A binder to this GIY-YIG domain-containing protein from Hyphomicrobiales faces a mixed chemical problem. The site combines strands with long loops, where aromatic and aliphatic side chains need cover and backbone groups need hydrogen-bond partners. Structures and binding outcomes here are all computed, with nothing measured.

Target sequence: MSNLPFRPYTSVSPPTILWHGQSGVRYPFELWPIGTVFRDHPGVYIFCKPAANGNWDAVYIGETKSFQSRLTDGLAQHHQWVSIVHCGASHLCVMHVPGGLTLRERIETDLRRHIKTPCNLQ

Starting nanobody: QVQLVETGGGLVQTGGSLRLSCKASGRTSDINVMGWFRQAPGKERDFVAKILLQLGIITYADSVKGRFTISRDNASNMVYLLMNNLKPEDTAVYYCAATTVIVQDQNRAESYDYWGQGTQVTVSS

Modelled complex:
């Protein structure tokens, strides 16, 4: 038996999705449903949804010193939450970025310059 | 390393049906996206359908919506393409494709790392 089964539909480990920055860097994000409980890690996040053509649309791109604070405990108080919900986001991508605010802001900017968010202009 | 093998192609009359099968073997637990592409003579490979295995999200090209159905059997590592109401325009070599990561543009052939050998589908008028 050389074959392993495909991963279960409800696998505990998320798939990776690559988002491109204007620099040409491909950033690996974990792709989770909205409502996922996150640990206290800093990084960059993208609210997104699947589009009708099967590609992924970004709704909002941000950074935080704490995924737990911004995306779990404070999700409903997120400053863009009403707009994010109105635009139909269903998923939340996260990428752990240790190393401080300057690096997180550089990555956020690189992504924002390439990735359009037409429903929720940034 | 992943290997993909397509079966089920053949000759069929307009309005007929075929079911294509794709068997995945090797490190199949790493696969997150499987899809079908087709290539008519002198043309590039065109997207037909895909399934995001962990998320269960299914997408079809507009030209096949309502006629084609993609499905899977996780226990057997199979992905299927049921093609109903076939037209001469569906004549092509059909390829199964797979990859381990999701990308923003998952409808391009360049986004897939693994490919089967292809199976010919010919729809006669």
């Amino acid at each position: 038996m050389s074959n392993l089964p495909f991963r279960p539909y409800t696998s505990v480990s998320p798939p990776t999705i690559l988002w491109h920055g204007q620099s040409g860097v491909r950033y690996p994000f974990e792709l989770w449903p909205i409502g996922t409980v996150f640990r206290d890690h800093p990084g960059v996040y993208i609210f997104c949804k699947p589009a009708a053509n099967g590609n992924w649309d970004a709704v909002y791109i941000g950074e935080t010193k704490s995924f737990q604070s911004r995306l779990t405990d404070g999700l409903a108080q997120h400053h863009q939450w009403v707009s994010i919900v109105h635009c139909g986001a269903s998923h939340l991508c996260v990428m752990h970025v240790p190393g401080g605010l300057t690096l997180r802001e550089r990555i956020e900017t690189d992504l924002r310059r390439h990735i359009k968010t037409p429903c929720n202009l940034q | 390393q992943v290997q993909l093998v397509e079966t089920g192609g053949g000759l069929v009359q307009t309005g007929g049906s075929l079911r294509l099968s794709c068997k995945a073997s090797g490190r199949t637990s790493d696969i997150n996206v499987m899809g079908w592409f087709r290539q008519a003579p002198g043309k590039e490979r065109d997207f037909v359908a895909k399934i995001l295995l962990q998320l269960g999200i299914i997408t079809y090209a507009d030209s096949v919506k309502g006629r084609f159905t993609i499905s899977r059997d996780n226990a057997s590592n199979m992905v299927y393409l049921l093609m109903n109401n076939l037209k001469p325009e569906d004549t092509a070599v059909y390829y199964c494709a797979a990859t381990t990561v999701i990308v923003q543009d998952q409808n391009r052939a360049e986004s897939y790392d693994y490919w089967g050998q292809g199976t010919q589908v010919t729809v006669s008028s």

Residues are numbered sequentially along each chain, without an antibody numbering scheme. Every mutation is in the nanobody, and each design is compared with the working design, the best so far.

## Design 1

In CDR3, Val101 and Val103 rest on target Leu18, while Ile102 contacts target Pro15 and Ile17 and pairs its backbone with Thr16 and Leu18. What follows from Val101 to Thr, Ile102 to Ser and Val103 to Ile?

Prediction: A much weaker binder is expected, with no reliable pose. Added polarity may suit this nonpolar strand poorly.

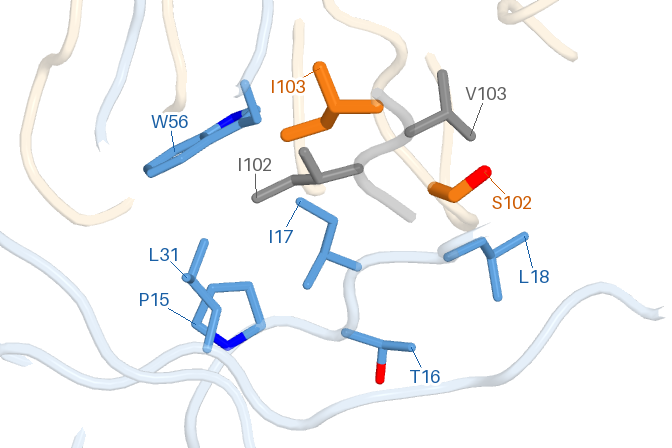
Ile102 to Ser and Val103 to Ile, overlaid on the earlier pose near target Pro15 to Leu18, with old side chains gray, new ones orange and target residues blue. Each close-up shows one of several predicted models, with close polar atoms joined by dashes; the text follows the consensus of the predictions, so the two can differ.

## Design 2

CDR1's Thr28 hydrogen-bonds to the target's Leu4 backbone and touches Phe6, Asn32 grazes target Arg7 and Pro15, and Val101 meets target Thr16 and Leu18. How do Thr28 to Gly, Asn32 to His and Val101 to Ile fare?

Prediction: The design is inferior by the score and its placement is uncertain. Losing the threonine side chain may contribute.

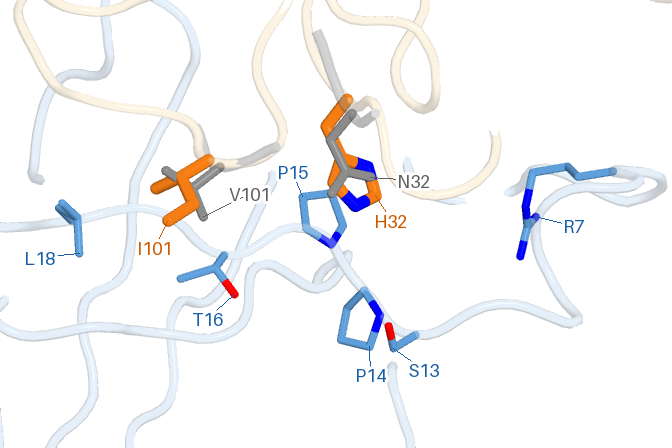
Val101 to Ile and Asn32 to His near target Arg7, Pro15 and Leu18.

## Design 3

Gly26 and Asp30 skim the target's N-terminal loop, and Asn107 hydrogen-bonds to its Asn53 backbone. What about Gly26 to Gln, Asp30 to Leu and Asn107 to Leu?

Prediction: The set is predicted to be very damaging, leaving no dependable pose. One possible cause is that leucine cannot replace asparagine's side-chain hydrogen bond.

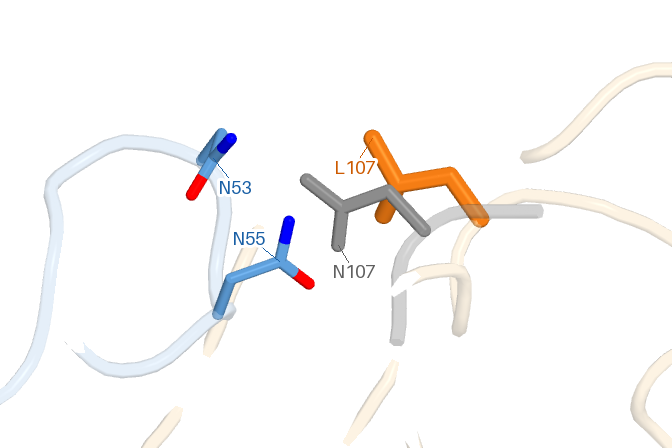
Asn107 to Leu beside target Asn53 and Asn55.

## Design 4

Thr28 and, faintly, Ile31 touch target Phe6, while CDR2's Lys50 hydrogen-bonds to the target's Gly54 backbone. What do Thr28 to Met, Ile31 to Phe and Lys50 to Met do?

Prediction: They are predicted to be very harmful, and docking is uncertain. The methionines remove hydrogen-bond donors, which the target's backbone may need.

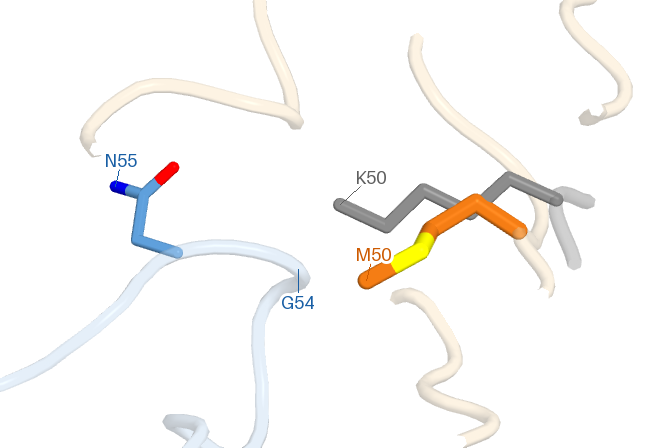
Lys50 to Met beside target Gly54 and Asn55.

## Design 5

Leu52 and Leu55 in CDR2 cover target Trp56, and Leu55 and Ile102 share target Pro15. How do Leu52 to Phe, Leu55 to Pro and Ile102 to Arg compare?

Prediction: Binding is expected to be far weaker, with no settled pose. Arginine may bring charge into a nonpolar patch, and proline may distort CDR2.

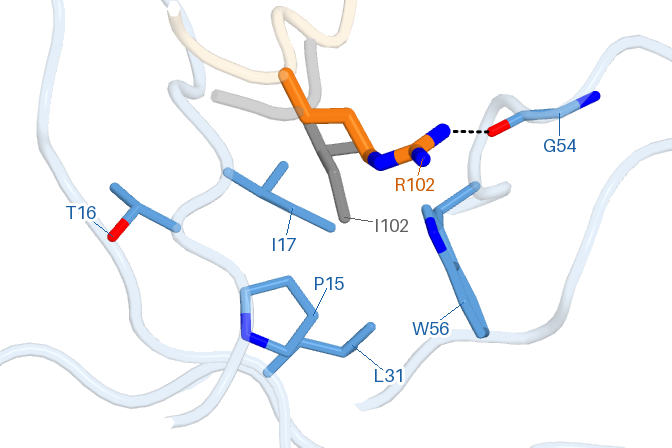
Ile102 to Arg near target Pro15, Ile17 and Trp56.

## Design 6

Asn32 brushes target Arg7, Ile57 lies against target Pro50 and Trp56, and Ile102 meets target Ile17. What comes of Asn32 to Thr, Ile57 to Phe and Ile102 to Tyr?

Prediction: This design is far inferior by the score and lacks a trustworthy pose. The aromatic rings may be too bulky.

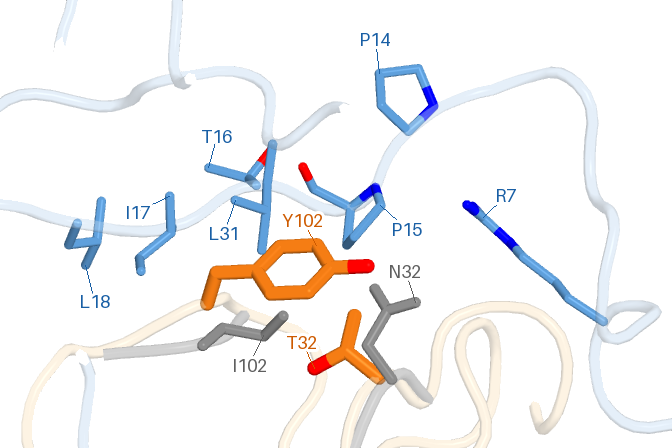
Ile102 to Tyr and Asn32 to Thr, overlaid on the earlier pose near target Arg7, Pro15 and Ile17.

## Design 7

Ile102 sits against target Pro15 and Ile17. What is the effect of Ile102 to Val alone?

Prediction: Removing a single carbon is predicted to be very damaging, and no reliable pose remains. Valine is also nonpolar and branched, so isoleucine's precise fit probably matters.

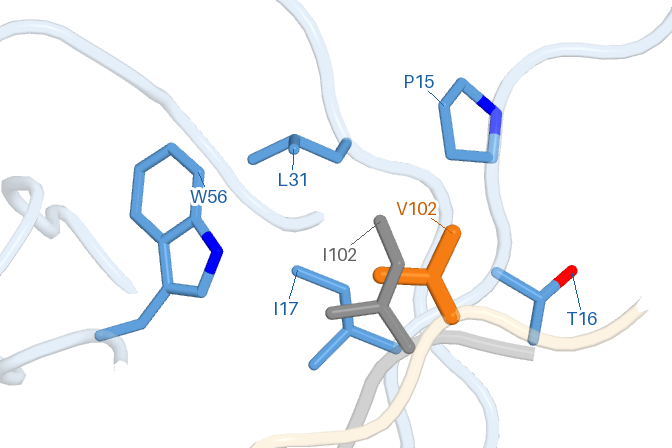
Ile102 to Val near target Pro15, Ile17 and Leu31.

## Design 8

Gly26 skims target Ser2 to Leu4, Leu53 leans on target Phe6, and Gly56 grazes target Tyr9. What about Gly26 to Leu, Leu53 to Thr and Gly56 to Ser?

Prediction: They are predicted to be tolerated, with no real gain, so the working design stays. The pose shifts, and none of the new residues holds steady contact. A new hydrogen bond from the Gln104 backbone to target Asn55 may offset losses along the target's N-terminal loop.

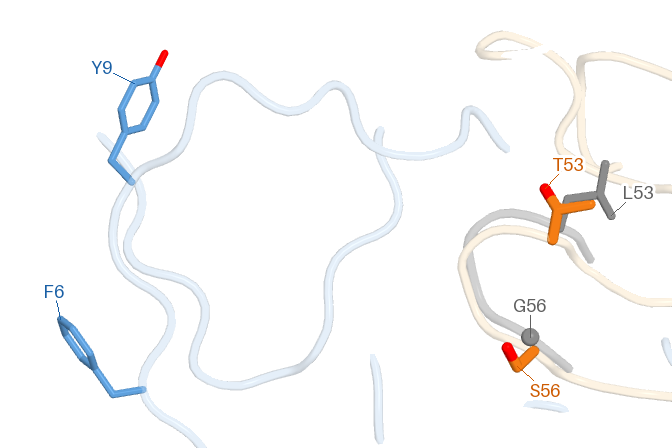
Leu53 to Thr and Gly56 to Ser near target Phe6 and Tyr9.

## Design 9

Gln54 touches target Arg7 and Pro15, Leu55 covers target Pro15, Leu31 and Trp56, and Gly56 borders target Tyr9. How do Gln54 to Val, Leu55 to Arg and Gly56 to Pro fare?

Prediction: A far weaker binder is expected, without a dependable pose. Charge on a nonpolar patch or a stiffened CDR2 could be responsible.

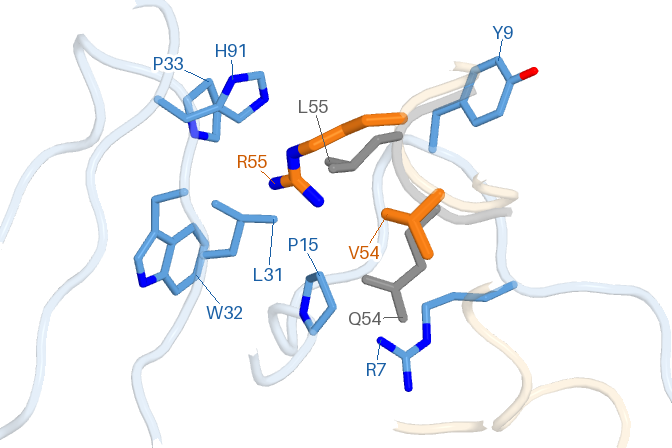
Gln54 to Val and Leu55 to Arg near target Arg7, Pro15 and Leu31.

## Design 10

Ser29 contacts target Leu4 and Arg7, Ile57 meets target Pro50 and Trp56, and Thr59 rests on target Asn53 and Gly54. What follows from Ser29 to Ala, Ile57 to Glu and Thr59 to Val?

Prediction: The combination is predicted to be very harmful, and placement is unresolved. Glutamate may be a poor partner for those nonpolar rings.

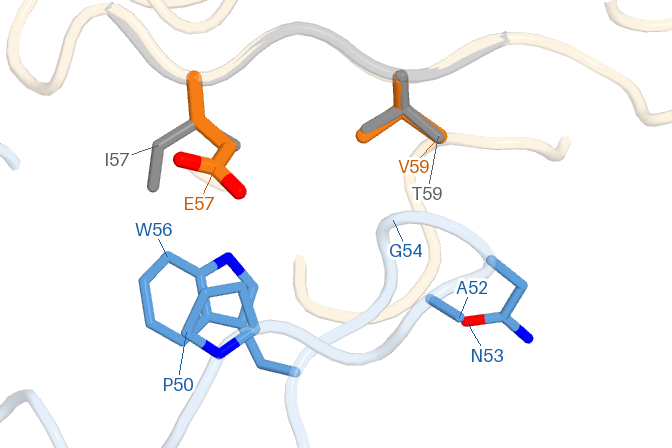
Ile57 to Glu and Thr59 to Val, overlaid on the earlier pose near target Pro50, Asn53 and Trp56.

## Design 11

Thr99 in CDR3 has no steady target contact. What does Thr99 to Ser do?

Prediction: A much stronger binder is expected, and it becomes the working design. Ser99 also stays off the target, and Ser29 loses its backbone hydrogen bond to target Arg7. The contacts do not explain the gain, though CDR3 may settle differently.

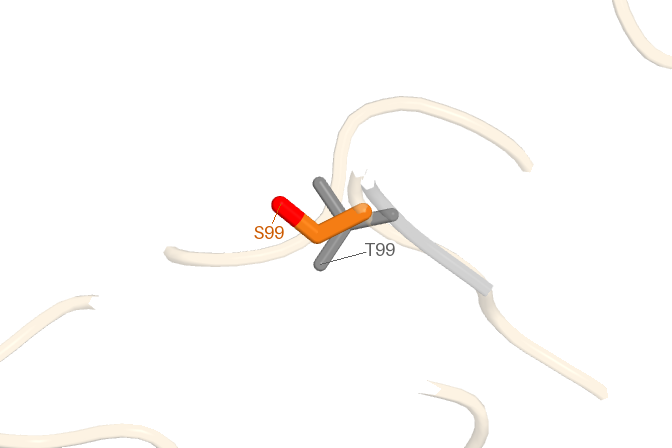
Thr99 to Ser, with no target residue near enough to draw.

## Design 12

Leu52 and Ile57 touch target Trp56, and Ile102 pairs with the target strand. How do Leu52 to Lys, Ile57 to Glu and Ile102 to Met compare?

Prediction: The design is inferior by the score. Lys52 hydrogen-bonds to the target's Gly54 backbone, and Glu57 loses contact. Met102 still covers target Pro15 and Ile17 but drops the backbone bond to Thr16, suggesting poorer strand pairing.

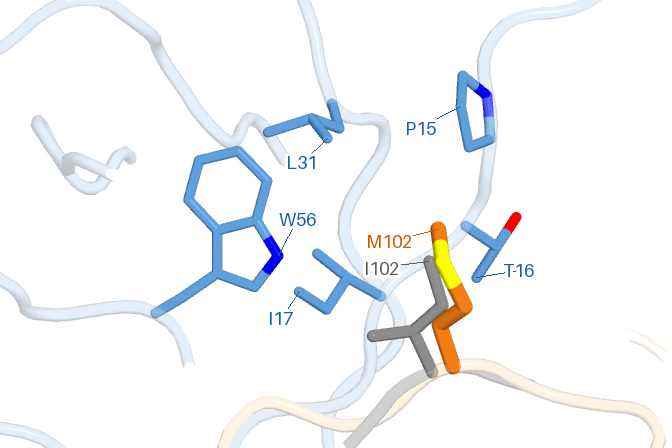
Ile102 to Met near target Pro15, Thr16 and Ile17.

## Design 13

Asp30 and CDR3's Ala109 make no steady contact, and Asn32 grazes target Arg7 and Pro15. What about Asp30 to Glu, Asn32 to Gln and Ala109 to Pro?

Prediction: Together they are predicted to be advantageous, and all carry forward. Gln32 now rests on target Pro15, while Glu30 and Pro109 stay clear. Glutamine's extra reach may help, although its share is not isolated.

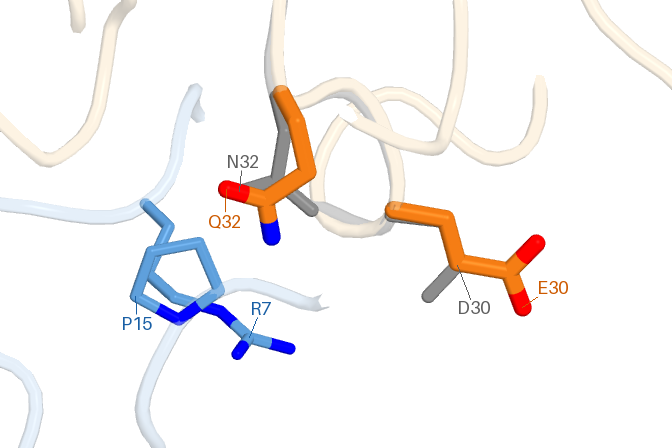
Asn32 to Gln and Asp30 to Glu near target Arg7 and Pro15.

## Design 14

CDR1's Met34 touches target Phe6, Leu52 target Trp56, and Val103 target Leu18. What comes of Met34 to Val, Leu52 to Asp and Val103 to Thr?

Prediction: The set is predicted to be helpful and joins the working design. Val34 and Asp52 lose contact, Thr103 only grazes target Leu18, and Leu55, Ile57 and Gln104 give up contacts with target Trp56. New hydrogen bonds may compensate, linking Gln32 to target Arg7, Lys50 to target Asn55 and Gln104 to the target's His20 backbone.

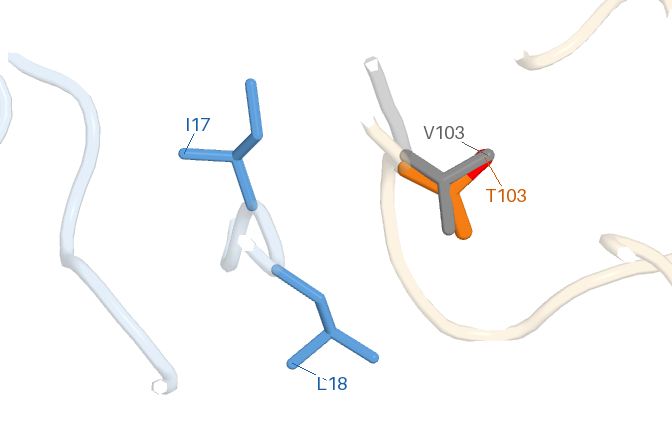
Val103 to Thr beside target Ile17 and Leu18.

## Design 15

Thr28 holds target Leu4 and Phe6, Gly56 skims target Tyr9, and Val101 meets target Thr16 and Leu18. What do Thr28 to Tyr, Gly56 to Lys and Val101 to Ile do?

Prediction: Binding is expected to be much weaker. Ile101 keeps its partners, but Tyr28 and Lys56 make no steady contact. The pose shifts, bringing framework Phe47 onto target Asn53 and Gly54 and taking Ala24 and Ile31 off target Phe6. A loosened grip on that loop is a plausible cause.

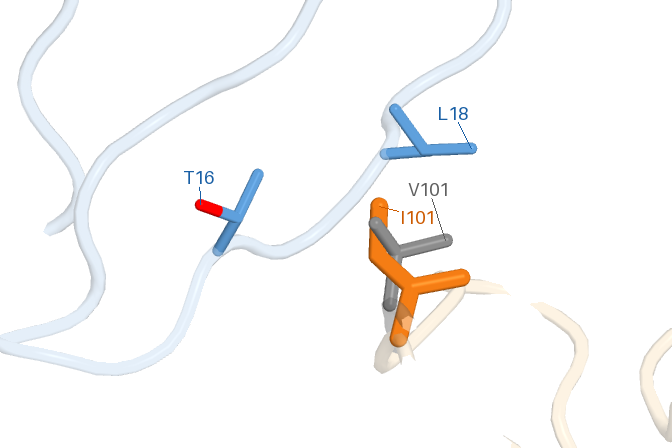
Val101 to Ile beside target Thr16 and Leu18.

## What the target wants

Design 14 is the best overall, far superior to the start by the score, with a confidently modelled interface.

Final nanobody: QVQLVETGGGLVQTGGSLRLSCKASGRTSEIQVVGWFRQAPGKERDFVAKIDLQLGIITYADSVKGRFTISRDNASNMVYLLMNNLKPEDTAVYYCAASTVITQDQNRPESYDYWGQGTQVTVSS

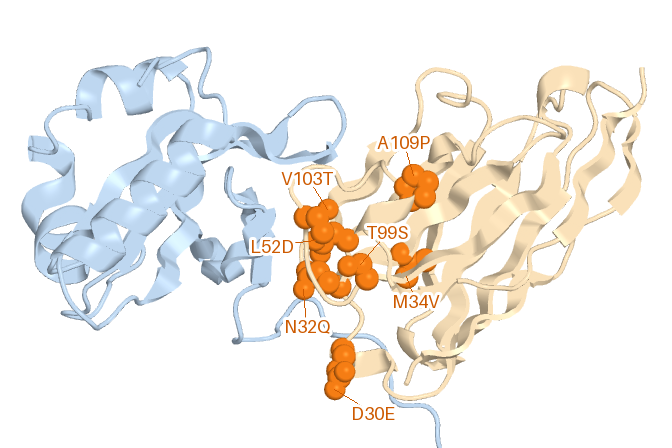
The final complex, with the target pale blue, the nanobody pale orange and mutated side chains as orange spheres.

The predictions favor isoleucine at nanobody position 102, covering target Pro15 and Ile17 while its backbone pairs with the strand, with nonpolar Val101 and Leu55 nearby. Target Phe6 is surrounded by the nanobody's Ala24, Thr28, Ile31, Leu53, Asn74, Asn77 and Val79, so framework matters alongside the CDRs.

Polar side chains suit the target's exposed backbone: Thr28 and Asn77 reach its N-terminal loop, Lys50 and Asn107 its Asn53 to Asn55 turn, and Gln104 its His20. Glutamines at nanobody positions 32 and 54 both hydrogen-bond to target Arg7 and cover Pro15. Serine is strongly favored over threonine at nanobody position 99, whereas covering target Trp56 appears dispensable.

The predictions argue most directly against shortening Ile102. Replacing Thr28 or Leu55, placing glutamate at position 57, or making Lys50 or Asn107 nonpolar also looks risky, though those mutations occur only in combinations.